A binder for this site on a bacterial GNAT family N-acetyltransferase has to satisfy two kinds of chemistry side by side. Aliphatic and aromatic side chains offer surface to bury, while charged groups and exposed backbone nearby need polar partners if they are to give up water. All structures and binding outcomes described here come from computation, and none has been measured.

Target sequence: MKRPALRFQCLPFDLLDAGRLYQIMTLRQEVFVVEQACAYLDADGKDLLCHHILGYHPDGRLWAYARIIPPGLSYEGYVSIGRVVTAPEARRFGYGKELMAESVAYIESLYGKAPVKISAQAYLIGFYASFGFKTVGEEYLEDGIPHIGMVRGGG

Starting minibinder, 66 residues: RSRRDRTGRFRFTDADGEEWELAVTNPTPAQLRRIHDLLVFAADDGETLLPELRAEFADELRRVER

Computed backbone of the complex, before any changes:
Amino acid sequence: MKRPALRFQCLPFDLLDAGRLYQIMTLRQEVFVVEQACAYLDADGKDLLCHHILGYHPDGRLWAYARIIPPGLSYEGYVSIGRVVTAPEARRFGYGKELMAESVAYIESLYGKAPVKISAQAYLIGFYASFGFKTVGEEYLEDGIPHIGMVRGGG
Amino acid sequence: RSRRDRTGRFRFTDADGEEWELAVTNPTPAQLRRIHDLLVFAADDGETLLPELRAEFADELRRVER
């Protein structure tokens, strides 16, 4: 079984054509709404201000996605990453690690050394630390899971 | 099953190309986050996704006929 190489792109919202936007919303709805059986408004208004990271299978299917959230929208003074997802058919190939590496690289290209912040599940601290994130502040519960702020960069 | 029941259904393909479904009735937010993380991150390298899901969700997994 051969691991397809994904082609990554990073586009601001206003450069997404209708086809790309449709693929993004399809993937996000399939995973976050339909599979999880969770009714909520996934198109939360932040998309208009984000850059969108798109990982394509060679045949043009969208297999990996994340959005880069500008400073001040999720965290005052911090870039962030959200809506990290892989397509169901992509799940055995380890693209989540590759998607995070691409996300960090695109953030550096767009924002230089600006600090990046995420709310990390405590069981993923080691994973995020491998990308240069460090814990900040105290643990807190989010949806019953221990979380901690993690920051990369900033000077 | 009551009409208020929700079932989270997650598809994936193992290393041999066999299709699986993980089905969780009335999943908690913690279960959903954990499943998502396994499907995206904790199975990085792509080598152990099915074993990791079996370790935590054995009773919820089944192979899907193609």
């Amino acid at each position: 079984m051969k691991r397809p190489a994904l082609r990554f792109q990073c586009l601001p919202f206003d450069l997404l054509d209708a086809g790309r936007l449709y693929q993004i919303m399809t993937l996000r709805q399939e995973v976050f709404v339909v599979e999880q059986a969770c009714a909520y408004l996934d198109a939360d208004g932040k998309d208009l201000l984000c850059h969108h990271i798109l990982g394509y299978h060679p045949d043009g299917r969208l297999w990996a996605y994340a959005r880069i959230i500008p400073p001040g929208l999720s965290y005052e003074g911090y870039v962030s990453i959200g809506r990290v997802v892989t397509a169901p058919e992509a799940r055995r190939f380890g693209y989540g690690k590759e998607l995070m590496a691409e996300s960090v690289a695109y953030i550096e290209s767009l924002y230089g050394k600006a600090p990046v912040k995420i709310s990390a599940q405590a069981y993923l601290i080691g994973f995020y630390a491998s990308f240069g994130f460090k814990t900040v502040g105290e643990e807190y519960l989010e949806d019953g899971i221990p979380h901690i702020g993690m920051v990369r960069g900033g000077g | 099953r009551s009409r208020r029941d929700r079932t989270g259904r997650f598809r994936f393909t193992d290393a041999d190309g066999e299709e699986w479904e993980l089905a969780v009735t009335n999943p908690t937010p913690a279960q959903l986050r954990r499943i998502h993380d396994l499907l995206v991150f904790a199975a990085d390298d792509g080598e152990t996704l099915l074993p990791e899901l079996r370790a935590e969700f054995a009773d919820e997994l089944r192979r899907v006929e193609r």

In the starting model, the binder's first strand pairs its R9 backbone with target E35, then runs past target P88, R91 and R92. The binder's first helix extends from target D143 and I145 toward a hydrophobic pocket lined by target V84, M100, L124 and F127. Each round edits the running best, which at first is this starting design.

Round 1 makes L32->S and D44->A. Binder L32, in the first helix, rests against target Q36, and loop residue D44 grazes target G94. Following these edits, the target is predicted to be bound worse than by the running best. S32 still meets target Q36, binder A30 replaces P29 against target D143, and binder L38 reaches target Y123. The helix seems to shift without benefit, though either edit could be responsible.

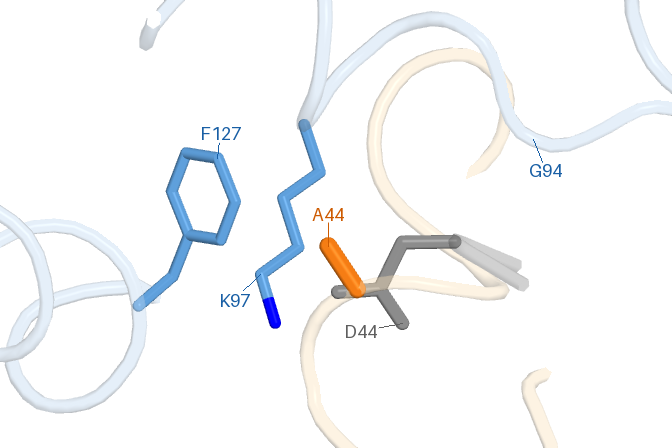
D44->A near target G94, K97 and F127, with the old side chain in gray, the new one in orange and target residues in blue. Only one of the repeated predictions is pictured each time, with dashes for its possible hydrogen bonds; some don't hold up in repeat predictions, and the text doesn't count them.

Round 2 changes the binder at three places: T13->D, A30->L and L39->T. The original residues lie against target R92, I145 and R91, respectively. The computed outcome for binding is a decline. D13 and T39 keep their partners, and T39 adds a backbone hydrogen bond with target T86, but L30 only skims target I145. Leucine may fit less neatly than alanine there, although its effect is not isolated.

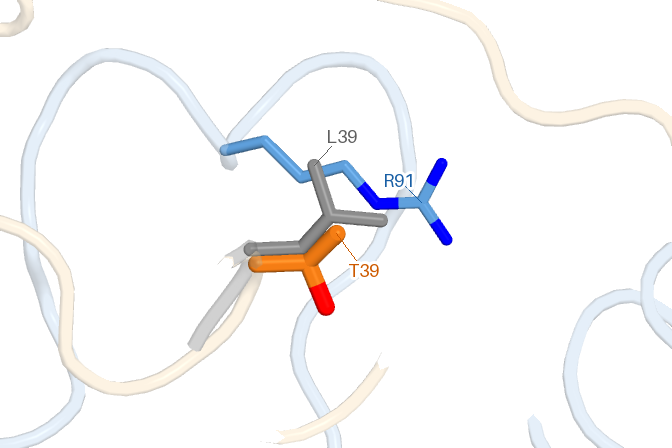
L39->T beside target R91.

Round 3 combines R9->D, R33->A and R34->A. Binder R9 pairs with the backbone of target E35, while R33 leans on target Q121 and I145, and R34 on target Y123. Introduced into the binder, these edits give a predicted affinity that is severely compromised. The variant cannot be placed reliably on the target. Alanines would remove the packing of long side chains, and an aspartate near target E35 may be repelled.

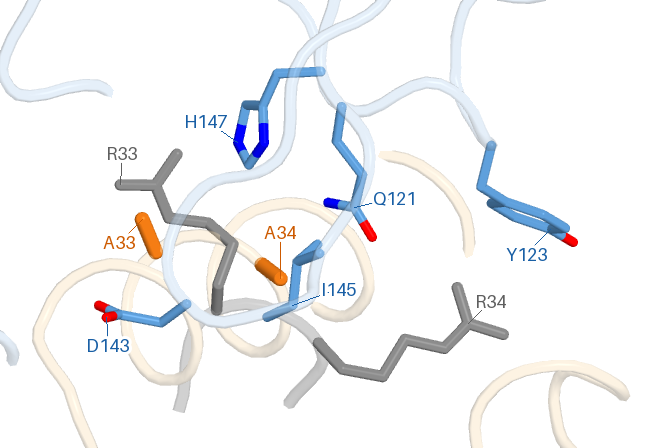
R33->A and R34->A with target Q121, Y123, D143 and I145.

Round 4 pairs R9->L, at the strand position bonded to target E35, with H36->Y. Binder H36 sits against target F32 and V85 and hydrogen-bonds to the backbone of target V84. The variant is predicted to show much weaker binding than the running best. No dependable model of the complex emerges. Tyrosine may be too long to reproduce the histidine's bond, but the loss of binder R9 could also matter.

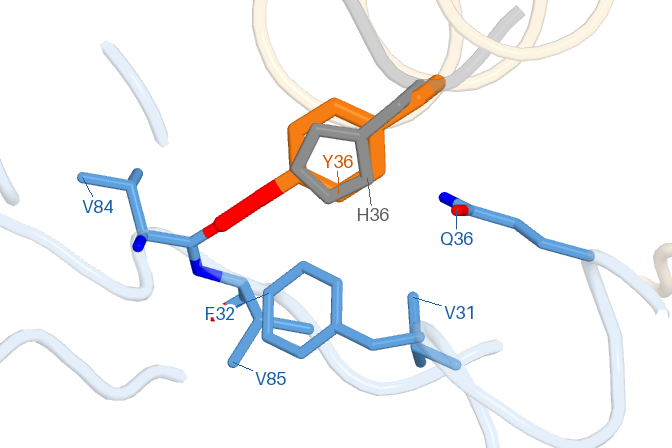
H36->Y among target F32, V84 and V85.

Round 5 tries T13->I, D37->E and F41->I. Binder T13 touches target R92, and D37 hydrogen-bonds to target Q121 and Y123. Binder F41 occupies the pocket of target V84, G96, M100, L124 and F127. As for this set, the binder ends up binding far worse in the prediction, and its placement is uncertain. Plausibly, isoleucine cannot fill the ring's space and glutamate overshoots the aspartate's partners.

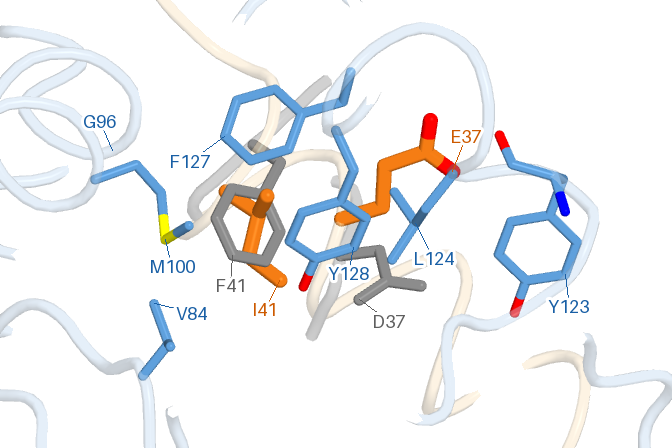
F41->I and D37->E with target V84, M100, Y123, L124 and F127.

Round 6 makes R11->K and V40->S. Binder R11 forms a salt bridge with target E30, contacts P88 and has a backbone hydrogen bond with R91. Binder V40 touches target V85 and bonds backbone to backbone with G96. After these edits, the target is expected to be bound less well than by the running best. Both backbone bonds survive, but the salt bridge and packing disappear, as does the bond from binder R6 to target A37. Those losses probably account for the decline.

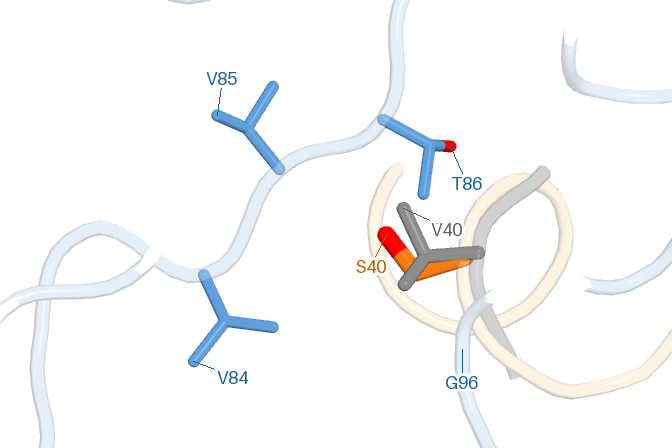
V40->S near target V84, V85, T86 and G96.

Round 7 brings G8->N and V40->I. Binder G8 brushes target E35, Q36 and A37, while V40 contacts target V85 and G96. The modelled outcome for binding is a steep decline, with no trustworthy arrangement to inspect. Both edits add bulk, so crowding at either position is a reasonable guess.

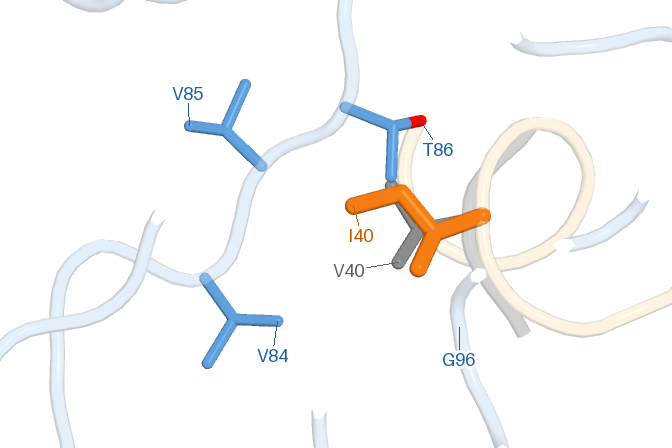
V40->I with target V84, V85, T86 and G96.

Round 8 tests A15->Y in a loop and L49->V in the second helix. The old residues make only glancing contact with target R92 and R91, respectively. Once introduced, the pair gives a computed affinity that is reduced. Y15 just reaches target M1 and R92, and V49 has no lasting contact. Such faint changes do not clearly explain the result.

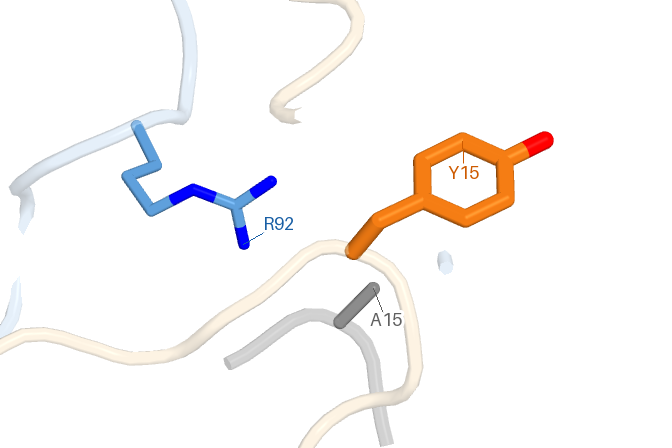
A15->Y beside target R92.

Round 9 makes L32->Q and D37->H. Binder L32 contacts target Q36, and D37 bonds to target Q121 and Y123 while touching L124. This variant is expected to show far weaker binding than the running best. Its position on the target is unresolved. Both replacements of D37 have now accompanied large losses, which suggests that a short carboxylate suits these polar partners, though neither was tested alone.

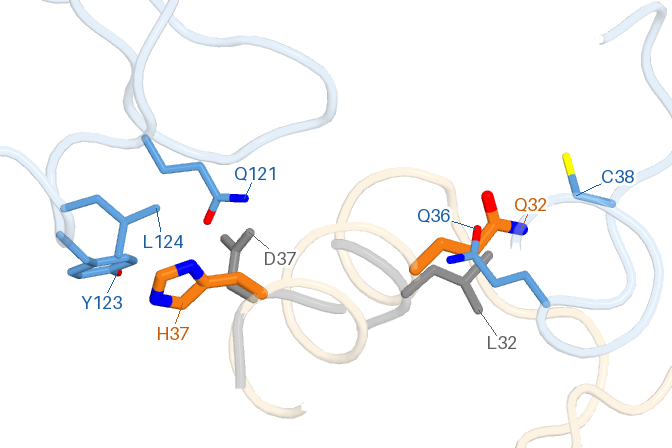
D37->H and L32->Q with target Q36, Q121, Y123 and L124.

Round 10 edits neighbours, V40->G and F41->P, where the binder meets target V85, G96 and the hydrophobic pocket. With this pair, the binder ends up with much poorer predicted binding and no settled orientation. The edits strip away nonpolar surface, and both glycine and proline tend to destabilize helices, so packing and local structure probably suffer together.

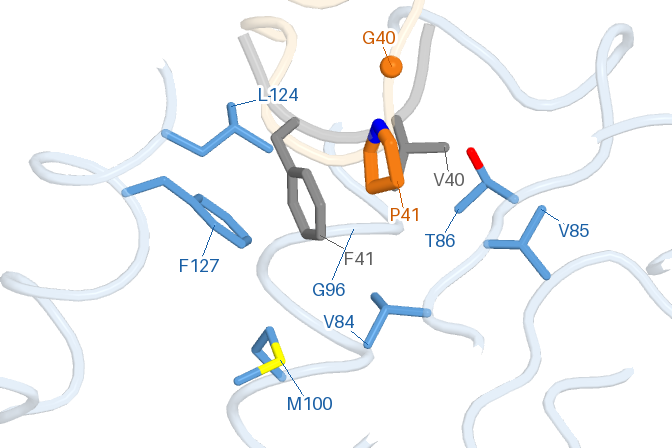
F41->P and V40->G among target V85, G96, M100, L124 and F127.

Round 11 combines T7->I, T13->F and A23->T, all in strands. Binder T7 lightly touches target E35 and A37, T13 rests on target R92, and A23 has no persistent contact. Following these edits, the target is predicted to be bound better than by the running best, and all three are carried forward. F13 lies against target E89 as well as R92, while I7 and T23 gain nothing. A ring covering the methylene stretches of charged side chains is a plausible reason, but the credit cannot be assigned to one edit.

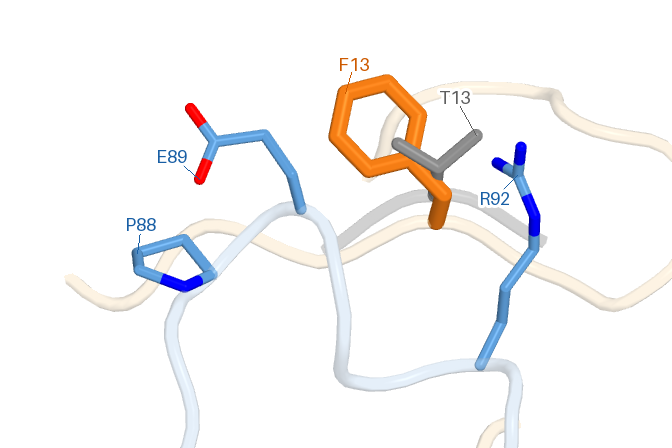
T13->F with target P88, E89 and R92.

Round 12 alters the new running best with G8->A, F10->L and D44->P. Binder G8 skims target E35, Q36 and A37, F10 presses on E35 and Q36, and D44 grazes target F93 and G94. The predicted outcome for binding is a large decline. The complex is too uncertain for its contacts to be read. Alanine and proline restrict the backbone and leucine offers less flat surface, any of which might contribute.

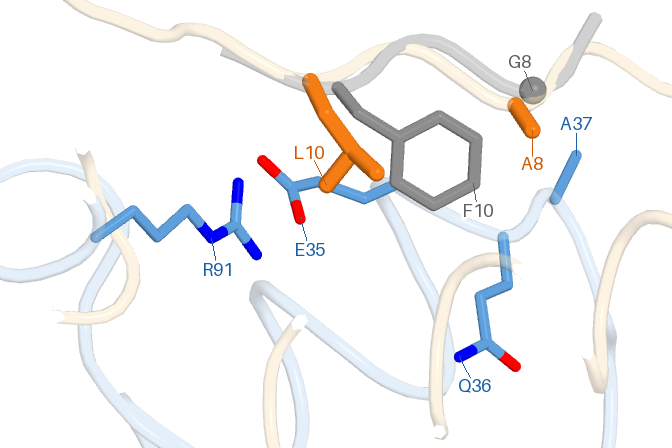
F10->L and G8->A near target E35, Q36, A37 and R91, with the variant superimposed on the earlier design's pose.

Round 13 repeats F10->L, now with H36->N. Binder F10 contacts target E35 and Q36, and H36 engages target F32, V84 and V85. Introduced together, the edits give a modelled affinity that is compromised. N36 keeps the hydrogen bond to target V84 but loses the ring's packing, and L10 retains only target E35. The helix also rearranges its contacts, with binder A30 bonding to target Q121 and D143 as R33 leaves Q121 and I145. The two rings appear to supply packing that the new bonds do not replace.

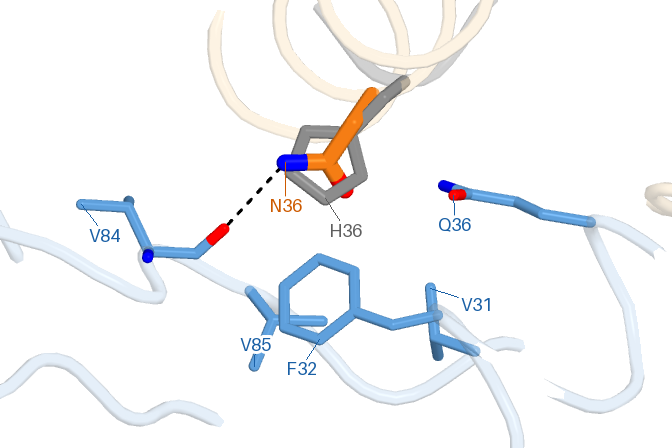
H36->N among target F32, Q36, V84 and V85.

Round 14 makes E21->T in the second strand and P51->R in the second helix. Neither old residue has a sustained contact with the target. The variant is predicted to show stronger binding than the running best, and both edits are kept. The new residues also stay off the target, yet binder F13 gains target P88, L49 gains R92, and A43 pairs with the backbone of G94. The effect is probably indirect, perhaps because removing a proline lets the helix and adjoining loop settle.

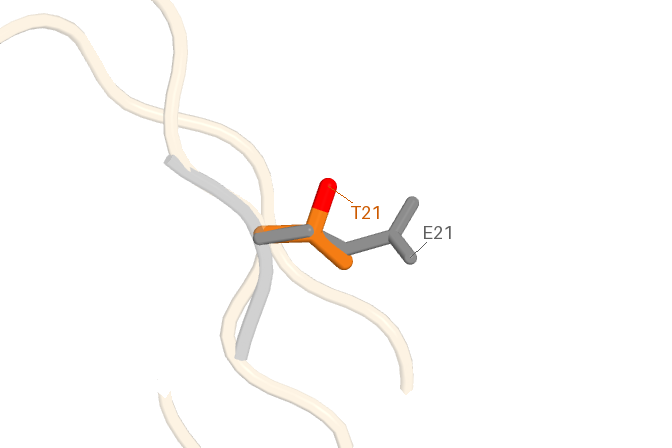
E21->T, with no target residue near enough to be drawn.

Round 15 tries R34->V and V40->Y. Binder R34 lies against target Y123, and V40 holds its backbone bond to target G96. As for these edits, the binder is predicted to end up binding far worse, with no reliable placement. Tyrosine may be too large for the space, and valine would probably fall short of target Y123. Smaller and larger replacements for V40 have all accompanied losses, hinting at a close fit.

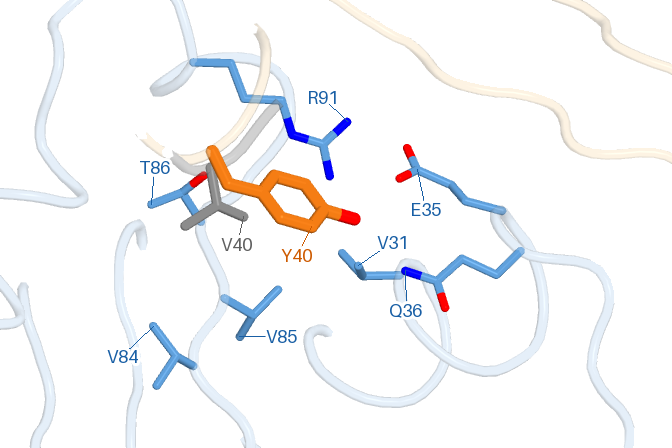
V40->Y with target V31, V84, V85, T86 and R91.

Round 16 makes A30->W, R33->L and H36->I along the first helix. Binder A30 and R33 share target I145, R33 also meets Q121, and H36 engages target F32, V84 and V85. Following the edits, the target is expected to be bound much worse than by the running best. W30 and L33 retain target I145, but I36 loses the histidine's contacts and merely brushes target V31 and Q36. Binder A43 also lets go of target G94, and D45 and L49 of R92. Isoleucine's lack of a ring or polar group is a likely contributor.

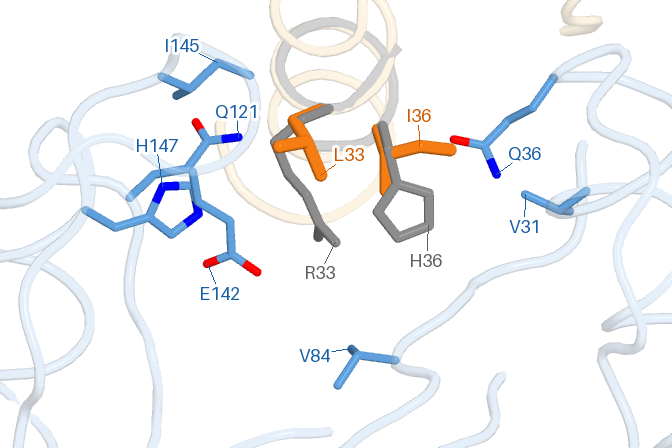
R33->L and H36->I with target V31, Q36, V84, Q121 and I145.

Round 17 pairs G8->A with F41->L. Binder G8 sits lightly by target E35, Q36 and A37, and F41 fills the hydrophobic pocket. The computed outcome for binding is a decline. Of the pocket residues, L41 reaches only target F127, and binder A43, D45 and L49 again lose their hold on target G94 and R92. New contacts from binder A8 to target Q36, R6 to Q36 and C38, and V40 to V84 do not compensate. An underfilled pocket is the likeliest explanation, though the edit is not isolated.

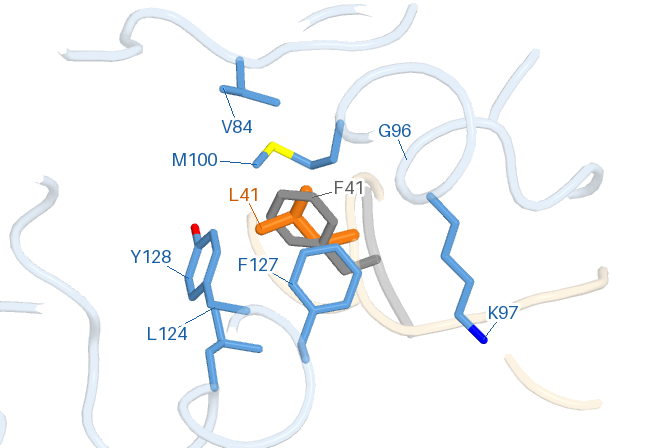
F41->L among target V84, G96, M100, L124 and F127.

The best design overall comes from round 14 and carries T7->I, T13->F, E21->T, A23->T and P51->R. It is predicted to bind far better than the start, and its interface is modelled with confidence.

Final sequence: RSRRDRIGRFRFFDADGEEWTLTVTNPTPAQLRRIHDLLVFAADDGETLLRELRAEFADELRRVER

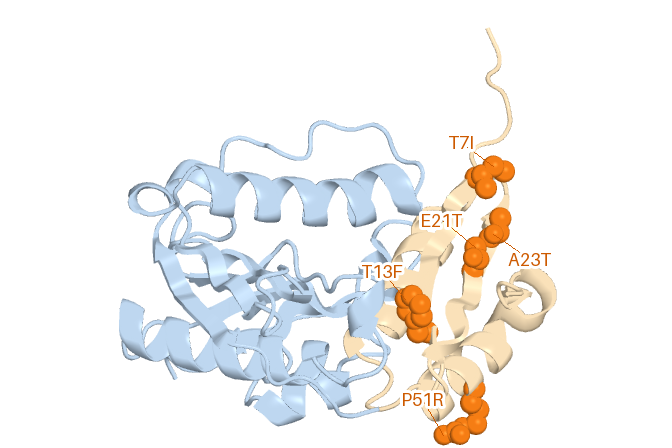
The whole final complex, with the target in pale blue, the binder in pale orange and side chains that differ from the start as orange spheres.

The predictions favor a binder whose first helix carries the core of the interface. They favor F41 to fill the hydrophobic pocket, H36 to combine ring packing with a bond to the backbone of target V84, and the short carboxylate of D37 for target Q121 and Y123. Around these, the preferred binder residues are valine at 40, leucines at 32 and 39, a small residue at 30, and long arginines at 33 and 34.

Along the binder's first strand, the models favor G8, backbone pairing through R9, aromatic rings at 10 and 13, and R11, whose salt bridge in the final design is with target E89. They also favor a loop that lies close to the target, with binder A43 and D45 bonding to the backbone of target G94 and R92, and D44 pairing with target K97.

The changes to avoid, on these predictions, are replacing the binder's rings at 10, 36 and 41, resizing 37 or 40, and putting proline at 41 or 44. Positions away from the interface are worth exploring, since they can improve predicted binding indirectly. Because every round changes several residues, each single-position preference remains an inference.